# Minibinder design review: a rosid papain-like peptidase domain

The target was a peptidase C1A papain C-terminal domain-containing protein from rosids, and the starting design was a 72-residue minibinder. Nothing was measured experimentally; all structures and binding effects were computational predictions.

Target sequence: MQKDWRKEGIVSQVKDQGHCGSCWTFSTTGSLEAAYAQAFGKNISLSEQQLVDCAGAFNNFGCGGGLPSQAFEYIKYNGGLDTEEAYPYTAEDGVCKFSAENVAVRVIDSVNITLGAEDELKHAVAFARPVSVAFEVVDDFRFYNKGVYTSNSCGSTPMDVNHAVLAVGYGVEDGVPYWIIKNSWGSSWGDNGYFKMEFGKNMCGVATCASYPVVA

Starting design: MKEPMLTPETMEELKAYVISKAPSLKELFDKRQYSKLTKDPDFKKYAREFLKKKGLDAMVEQIDLGFKLSQQ

Predicted structure:
Amino acid sequence: MQKDWRKEGIVSQVKDQGHCGSCWTFSTTGSLEAAYAQAFGKNISLSEQQLVDCAGAFNNFGCGGGLPSQAFEYIKYNGGLDTEEAYPYTAEDGVCKFSAENVAVRVIDSVNITLGAEDELKHAVAFARPVSVAFEVVDDFRFYNKGVYTSNSCGSTPMDVNHAVLAVGYGVEDGVPYWIIKNSWGSSWGDNGYFKMEFGKNMCGVATCASYPVVA
Amino acid sequence: MKEPMLTPETMEELKAYVISKAPSLKELFDKRQYSKLTKDPDFKKYAREFLKKKGLDAMVEQIDLGFKLSQQ
């Protein structure tokens, strides 16, 4: 009935994307950092900037947008993703500076959750690892600070979602089931950089763009 | 079998096609101004057109979704 991967020690620190439309890169690195910690018992920080600068050939356009699922394909094709330390985040589109000597993680496969299948998403979070997800941010969301977020304003279709994040668990609060979700707007936003969002209604499209990686 | 994948080679063809249809976009590509490029209606139009011509219709939805994930 409850899951929280943070309690397993595999969820990395909350990061801040700044003023670049790079949420997809933080969703990608967040899932990879968790998968790596799960597989190898080590916590690492991975380069969002490499994804911004280098993943253009895989339906990804830096600060102009992208998909975690396509980022995993880029990393697989490319032969890996550099550490954050070796390839720091600048929050702007840049020239690719990938170096094979600084690769920390390789991707061998990825799993896409069936569109709208929130129970499949729950199963993946329960039994596999944190999952990259997307949802629609509407105006009131930016002021979230605690509790279980719900909205009557957000849509639930692929056409509605506009922000990529990381599902790290689920639970129930006062009879309301919820997702535990890691954001990339810094640790001062929300509940130490996290939010809870109602589970069971595909709230704001949470189950429309979900995937997780298999690392080596 | 997984969905068709957009390869580096196909991305170069897409870029060339878009520039041939909207030459003013060459500067945005050259300067790597992707956040402006993905919001440009001619880029969206001609990228979708190219993908349909290549039989990559499934990728049109994925690319459109990717553009949306720059908004926050």

The binder laid helix 5 along the target's cleft, with binder L69 among target L67, A134, V161, N162 and H163. Binder M11, Y34, T38, F43 and F67 gathered around target F61, while the N-terminal loop reached target E73 and D109. Below, residues belong to the binder unless labelled as the target's.

## Helix 5 and the patch around target F61

L65N replaced a leucine that rested against target L67 and C209. As a result, predicted affinity decreased sharply. The mutant could not be placed reliably, plausibly because a polar amide suited this nonpolar patch poorly.

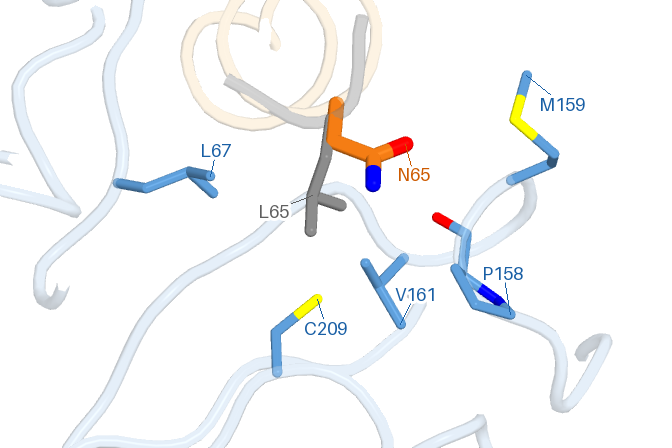
L65N near target L67 and C209, with the old side chain gray, the new one orange and target residues blue. These views use one predicted model apiece and draw its polar contacts as dashes; a bond that most other predictions lack is treated as absent in the text.

Y34V+Q72I changed a tyrosine touching target F61 and D93, and a glutamine that hydrogen-bonded to target R142 and lay against target V137, N162 and H163. This mutant was predicted to lose much of its affinity. Its pose was uncertain; losing either the aromatic ring or the amide could have been responsible.

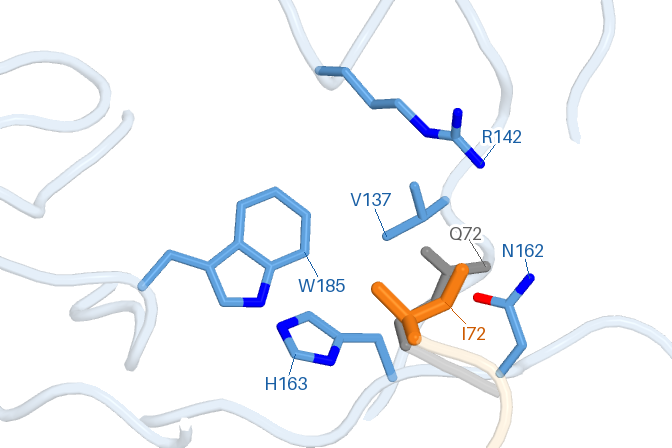
Q72I with target V137, R142, N162 and H163.

F43M+G66Y altered a contact with target F61 and a glycine whose backbone hydrogen-bonded to that of target G66. With this pair, the binder was expected to rank below the current lead, still the starting design. No dependable pose emerged, though tyrosine may have been too bulky where the backbones met.

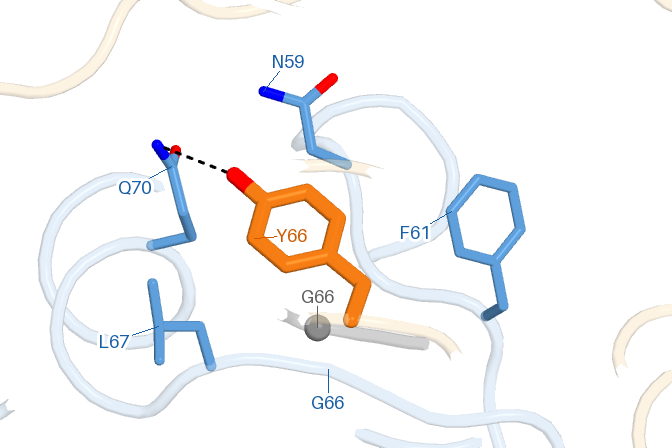
G66Y with target N59, F61, G66 and L67.

F67A+K68E removed a ring from beside target F61 and reversed the charge of a lysine that bonded to the backbone of target M159. Computed binding was lower. The mutant's placement was unresolved, but alanine offered less surface, and glutamate could not donate lysine's hydrogen bond.

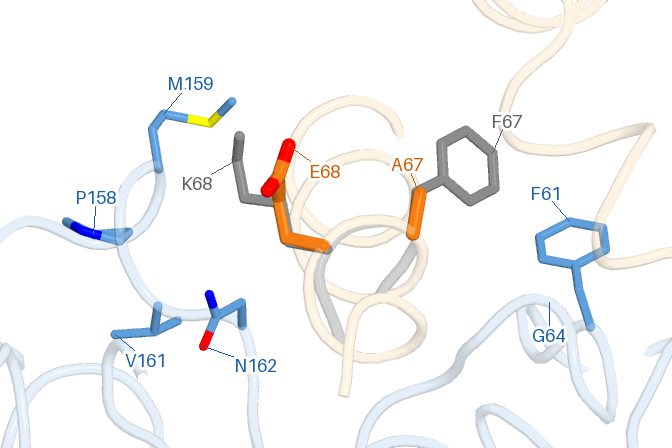
F67A+K68E with target F61, G64 and M159.

## The flanks of helix 5 and the start of helix 1

D64M replaced a helix 5 aspartate that had no persistent target contact. The substitution strongly favored predicted binding, and the mutant became the current lead. M64 made no lasting contact either. Elsewhere, M1 reached target Y77 and K2 engaged target E73 more closely, while P8, M11 and R32 lost contacts. These shifts did not clearly explain the gain; methionine may have stabilized the helix or removed an unfavorable charge.

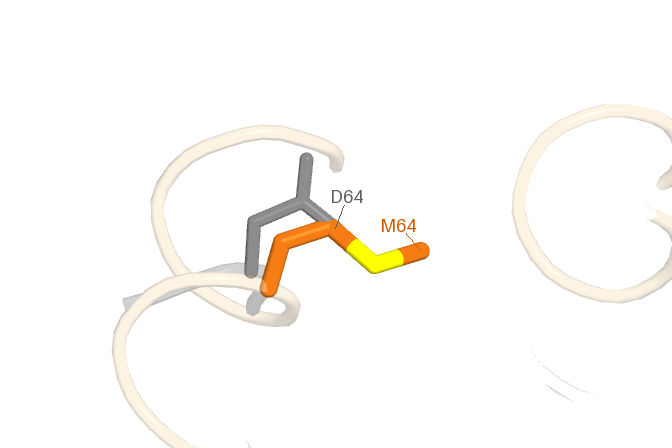
D64M, with no target residue near enough to draw.

P8E+I63Q changed a proline that grazed target A57 and an isoleucine against target N59. Modelled association seemed to hold, and the pair was not kept. E8 met target A57, Q63 hydrogen-bonded to target N59 and F43 gained contact with target F61, perhaps only offsetting the cost of burying polar groups.

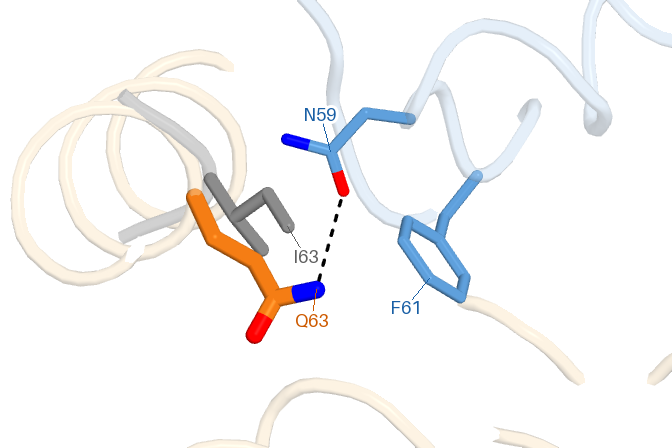
I63Q with target N59 and F61.

E61L replaced another helix 5 acid that lacked a regular target partner. Predicted affinity fell steeply as a result. L61 touched target P158, and R32 and Y34 gained contacts, but M1 left target Y77 and K2 loosened against target E73. The new nonpolar contact may have shifted the binder unfavorably.

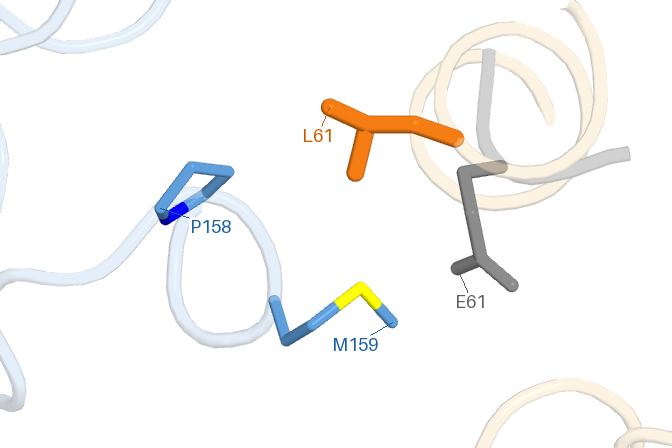
E61L with target P158 and M159.

## The chain ends and their companion contacts

Q72R altered the terminal glutamine, which bonded to target R142 and, through its backbone, to target Q17. The mutant was expected to lose considerable affinity. R72 moved from target V137, N162 and H163 to target H19 and C20, and Q71 took over the bond to target Q17. Only the backbone of R72 bonded to target R142, suggesting that a long cation fitted poorly beside that arginine.

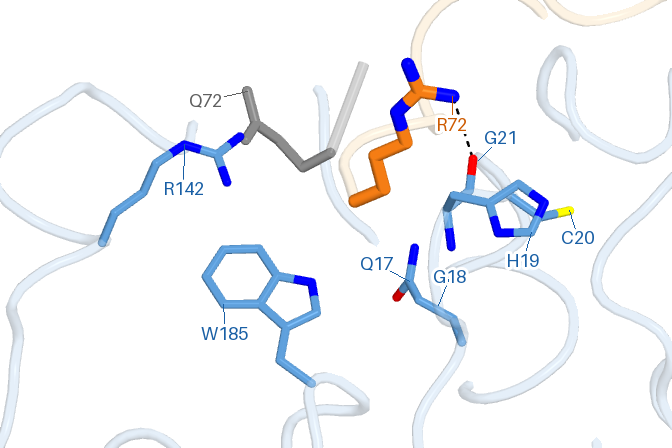
Q72R with target Q17, H19, C20 and R142.

K2E+Y34F changed a lysine that salt-bridged target D109 and contacted target E73 and S110, along with the tyrosine against target F61 and D93. Predicted binding ranked below that of the current lead. E2 disengaged, and F34 kept target D93 but lost target F61. Repulsion from the target's acids was plausible, although neither substitution was isolated here.

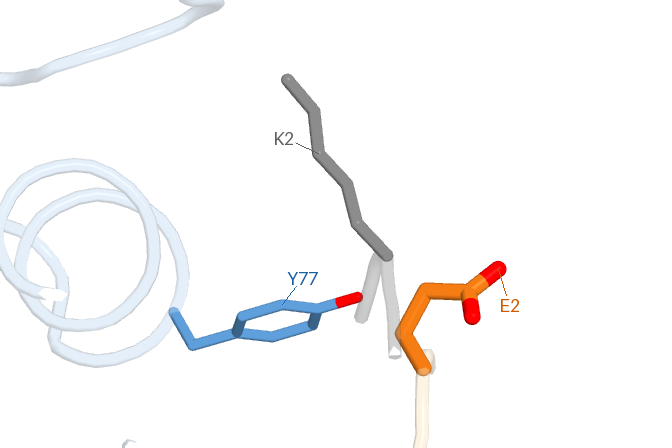
K2E with target Y77, the old binder laid onto the new pose.

## The cleft and the surrounding loops

R32G+S70I removed an arginine lying against target D93 and G94, and a serine that touched target G21 and bonded to the backbone of target G64. Computed binding was far lower. No pose was trustworthy; isoleucine may have crowded the target's glycine-rich wall, while glycine may have loosened the binder's loop.

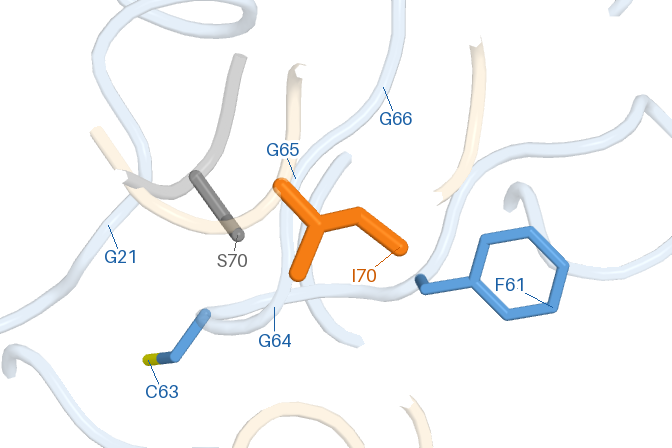
S70I with target G21, C63, G64 and G65.

K2Q+K68F replaced the lysine paired with target D109 and the lysine beside target M159 and D160. Together they strongly disfavored predicted binding. The complex was poorly defined, but both substitutions removed positive charge near target acids, a possible cause.

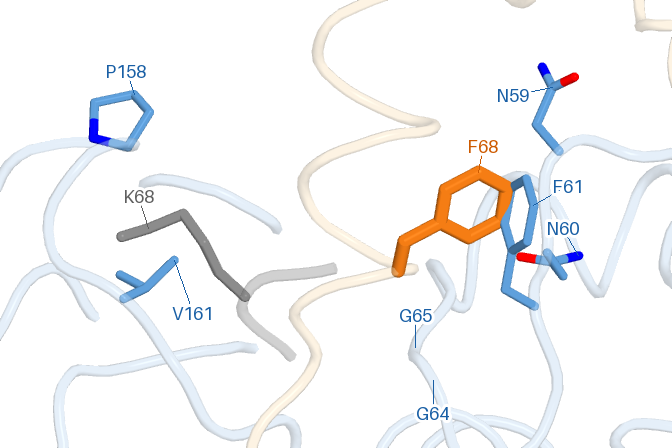
K68F with target F61, G64, P158 and V161, the mutant laid onto the earlier design's pose.

L69V shortened the leucine seated among target L67, A134, V161, N162 and H163. Modelled association seemed to deteriorate severely. No reliable placement remained, probably because the shorter, beta-branched valine underfilled the pocket and suited the helix less well.

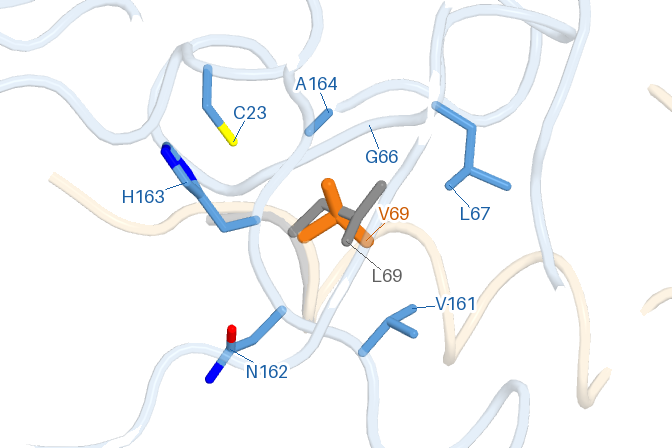
L69V with target L67, V161, N162 and H163.

Q62T+F67Q changed the residues touching target L67 and F61, respectively. Predicted affinity decreased greatly. T62 met target Q70 instead, Q67 only brushed target G64 and G65, and some N-terminal contacts disappeared. As in the pair containing F67A, lost aromatic packing was a likely contributor, though position 67 was never changed alone.

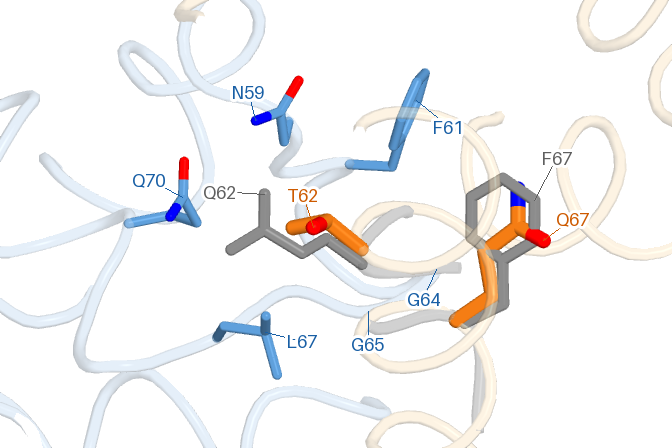
Q62T+F67Q with target F61, G64, G65, L67 and Q70.

R32L+Y34F revisited the arginine beside target D93 and G94 and the tyrosine beside target F61 and D93. The mutant was predicted to keep the affinity of the current lead, which stayed in place. L32 still touched target G94, and F34 retained both partners while its backbone bonded to target D93. The arginine's charge and the tyrosine's hydroxyl appeared dispensable in this combination.

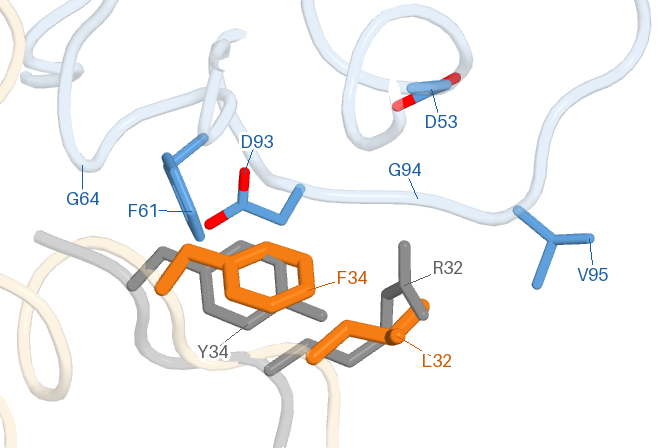
R32L+Y34F with target F61, D93 and G94.

## The N-terminal segment and helix 5

M1G+Q71E altered a methionine against target F58 and Y77 and a glutamine against target N162. Computed binding was steady, and neither substitution was carried forward. G1 came away from the target while E71 stayed on target N162, suggesting that the methionine's contacts mattered little.

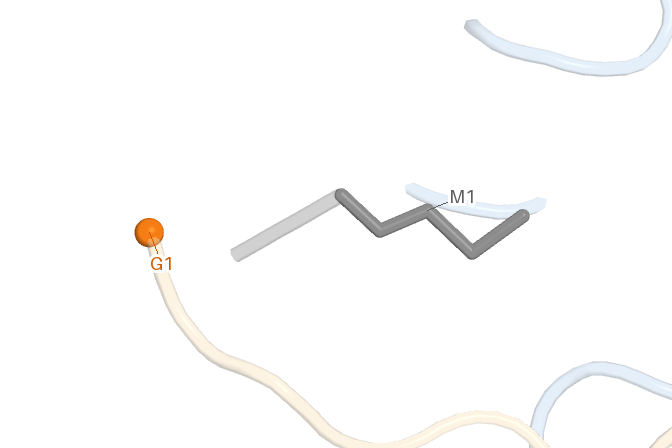
M1G, the old binder laid onto the new pose, with no target residue near enough to draw.

L6P+I63Q replaced a leucine that touched target F61 and bonded through its backbone to target N59, plus the isoleucine beside target N59. The pair favored predicted binding and joined D64M in the current lead. P6 settled against target F58, Q63 hydrogen-bonded to target N59 and touched target F61, and M11 gained target A57 and N59. Because I63Q had been neutral alongside P8E, a proline-stiffened loop may have made the difference, alone or together with Q63.

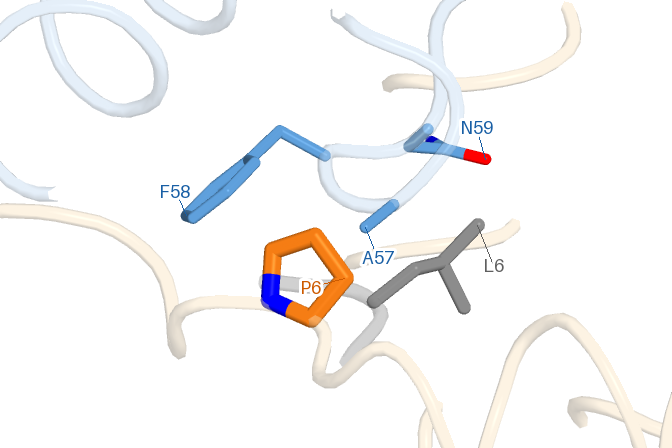
L6P with target A57, F58 and N59, the old binder laid onto the new pose.

K2E, now alone, reversed a lysine that salt-bridged target E73 and D109 and bonded to target S110. Modelled association seemed to hold, and the lysine was retained. E2 had no lasting target contact, so those salt bridges apparently contributed little in this lead. The earlier loss with K2E+Y34F may have depended on the pairing or on the older loop.

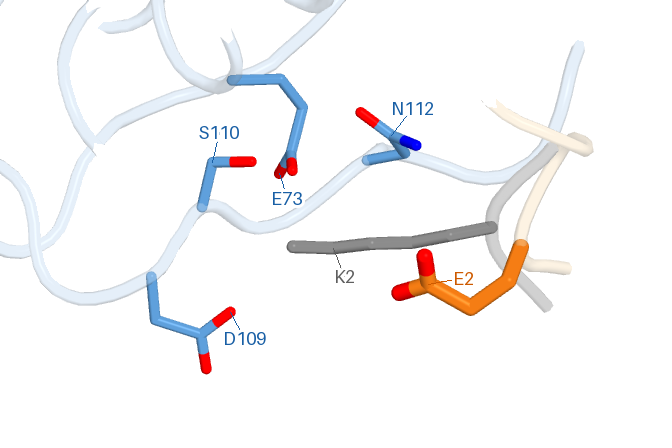
K2E with target E73, D109 and S110.

P8E+L65I changed the proline on target A57 and the leucine on target L67 and C209. Predicted affinity increased as a result, and both substitutions were kept. E8 stayed on target A57, while I65 held the leucine's partners and added target P158 and M159. M64 also reached target M159, although S70 lost its hydrogen bond to target G64. Broader nonpolar packing was a plausible explanation, but neither substitution was tested alone.

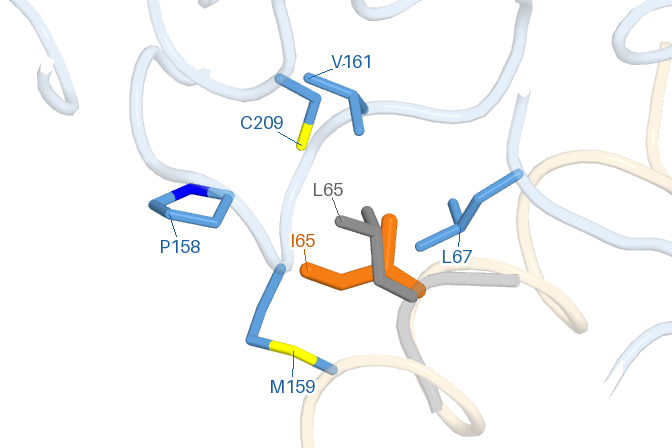
L65I with target L67, P158, M159 and C209.

## The whole interface

The best design carried L6P+P8E+I63Q+D64M+L65I. It ranked far above the start in predicted binding, and its interface was modelled with confidence.

Final design: MKEPMPTEETMEELKAYVISKAPSLKELFDKRQYSKLTKDPDFKKYAREFLKKKGLDAMVEQQMIGFKLSQQ

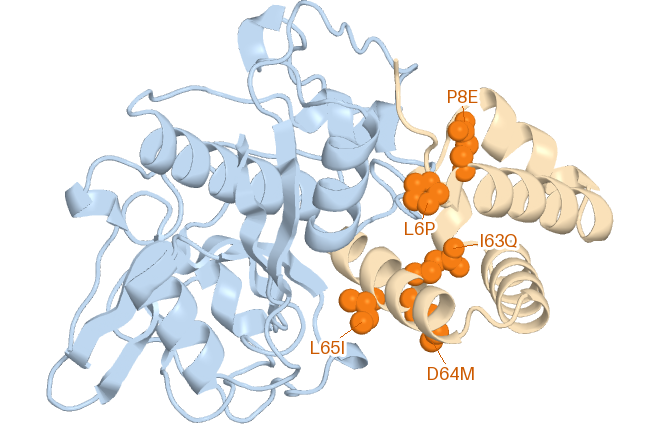
The final complex, with the target pale blue, the binder pale orange and side chains that differ from the start as orange spheres.

The predictions favored a binder anchored by helix 5, with leucine at 69 in the cleft and a branched nonpolar residue at 65 against target L67 and C209. They preferred methionine to aspartate at 64, glutamate to leucine at 61, and glutamine to arginine at 72. Paired substitutions gave less direct support for glycine at 66, serine at 70, lysine at 68, aromatic rings at 34 and 67 around target F61, and proline at 6 with glutamine at 63 near target F58 and N59.

Positions 1, 2, 32 and 71 tolerated change in at least one setting. The predictions argued against shortening L69, making position 65 polar, adding bulk beside the target's glycines, or counting on a new contact as evidence of tighter binding.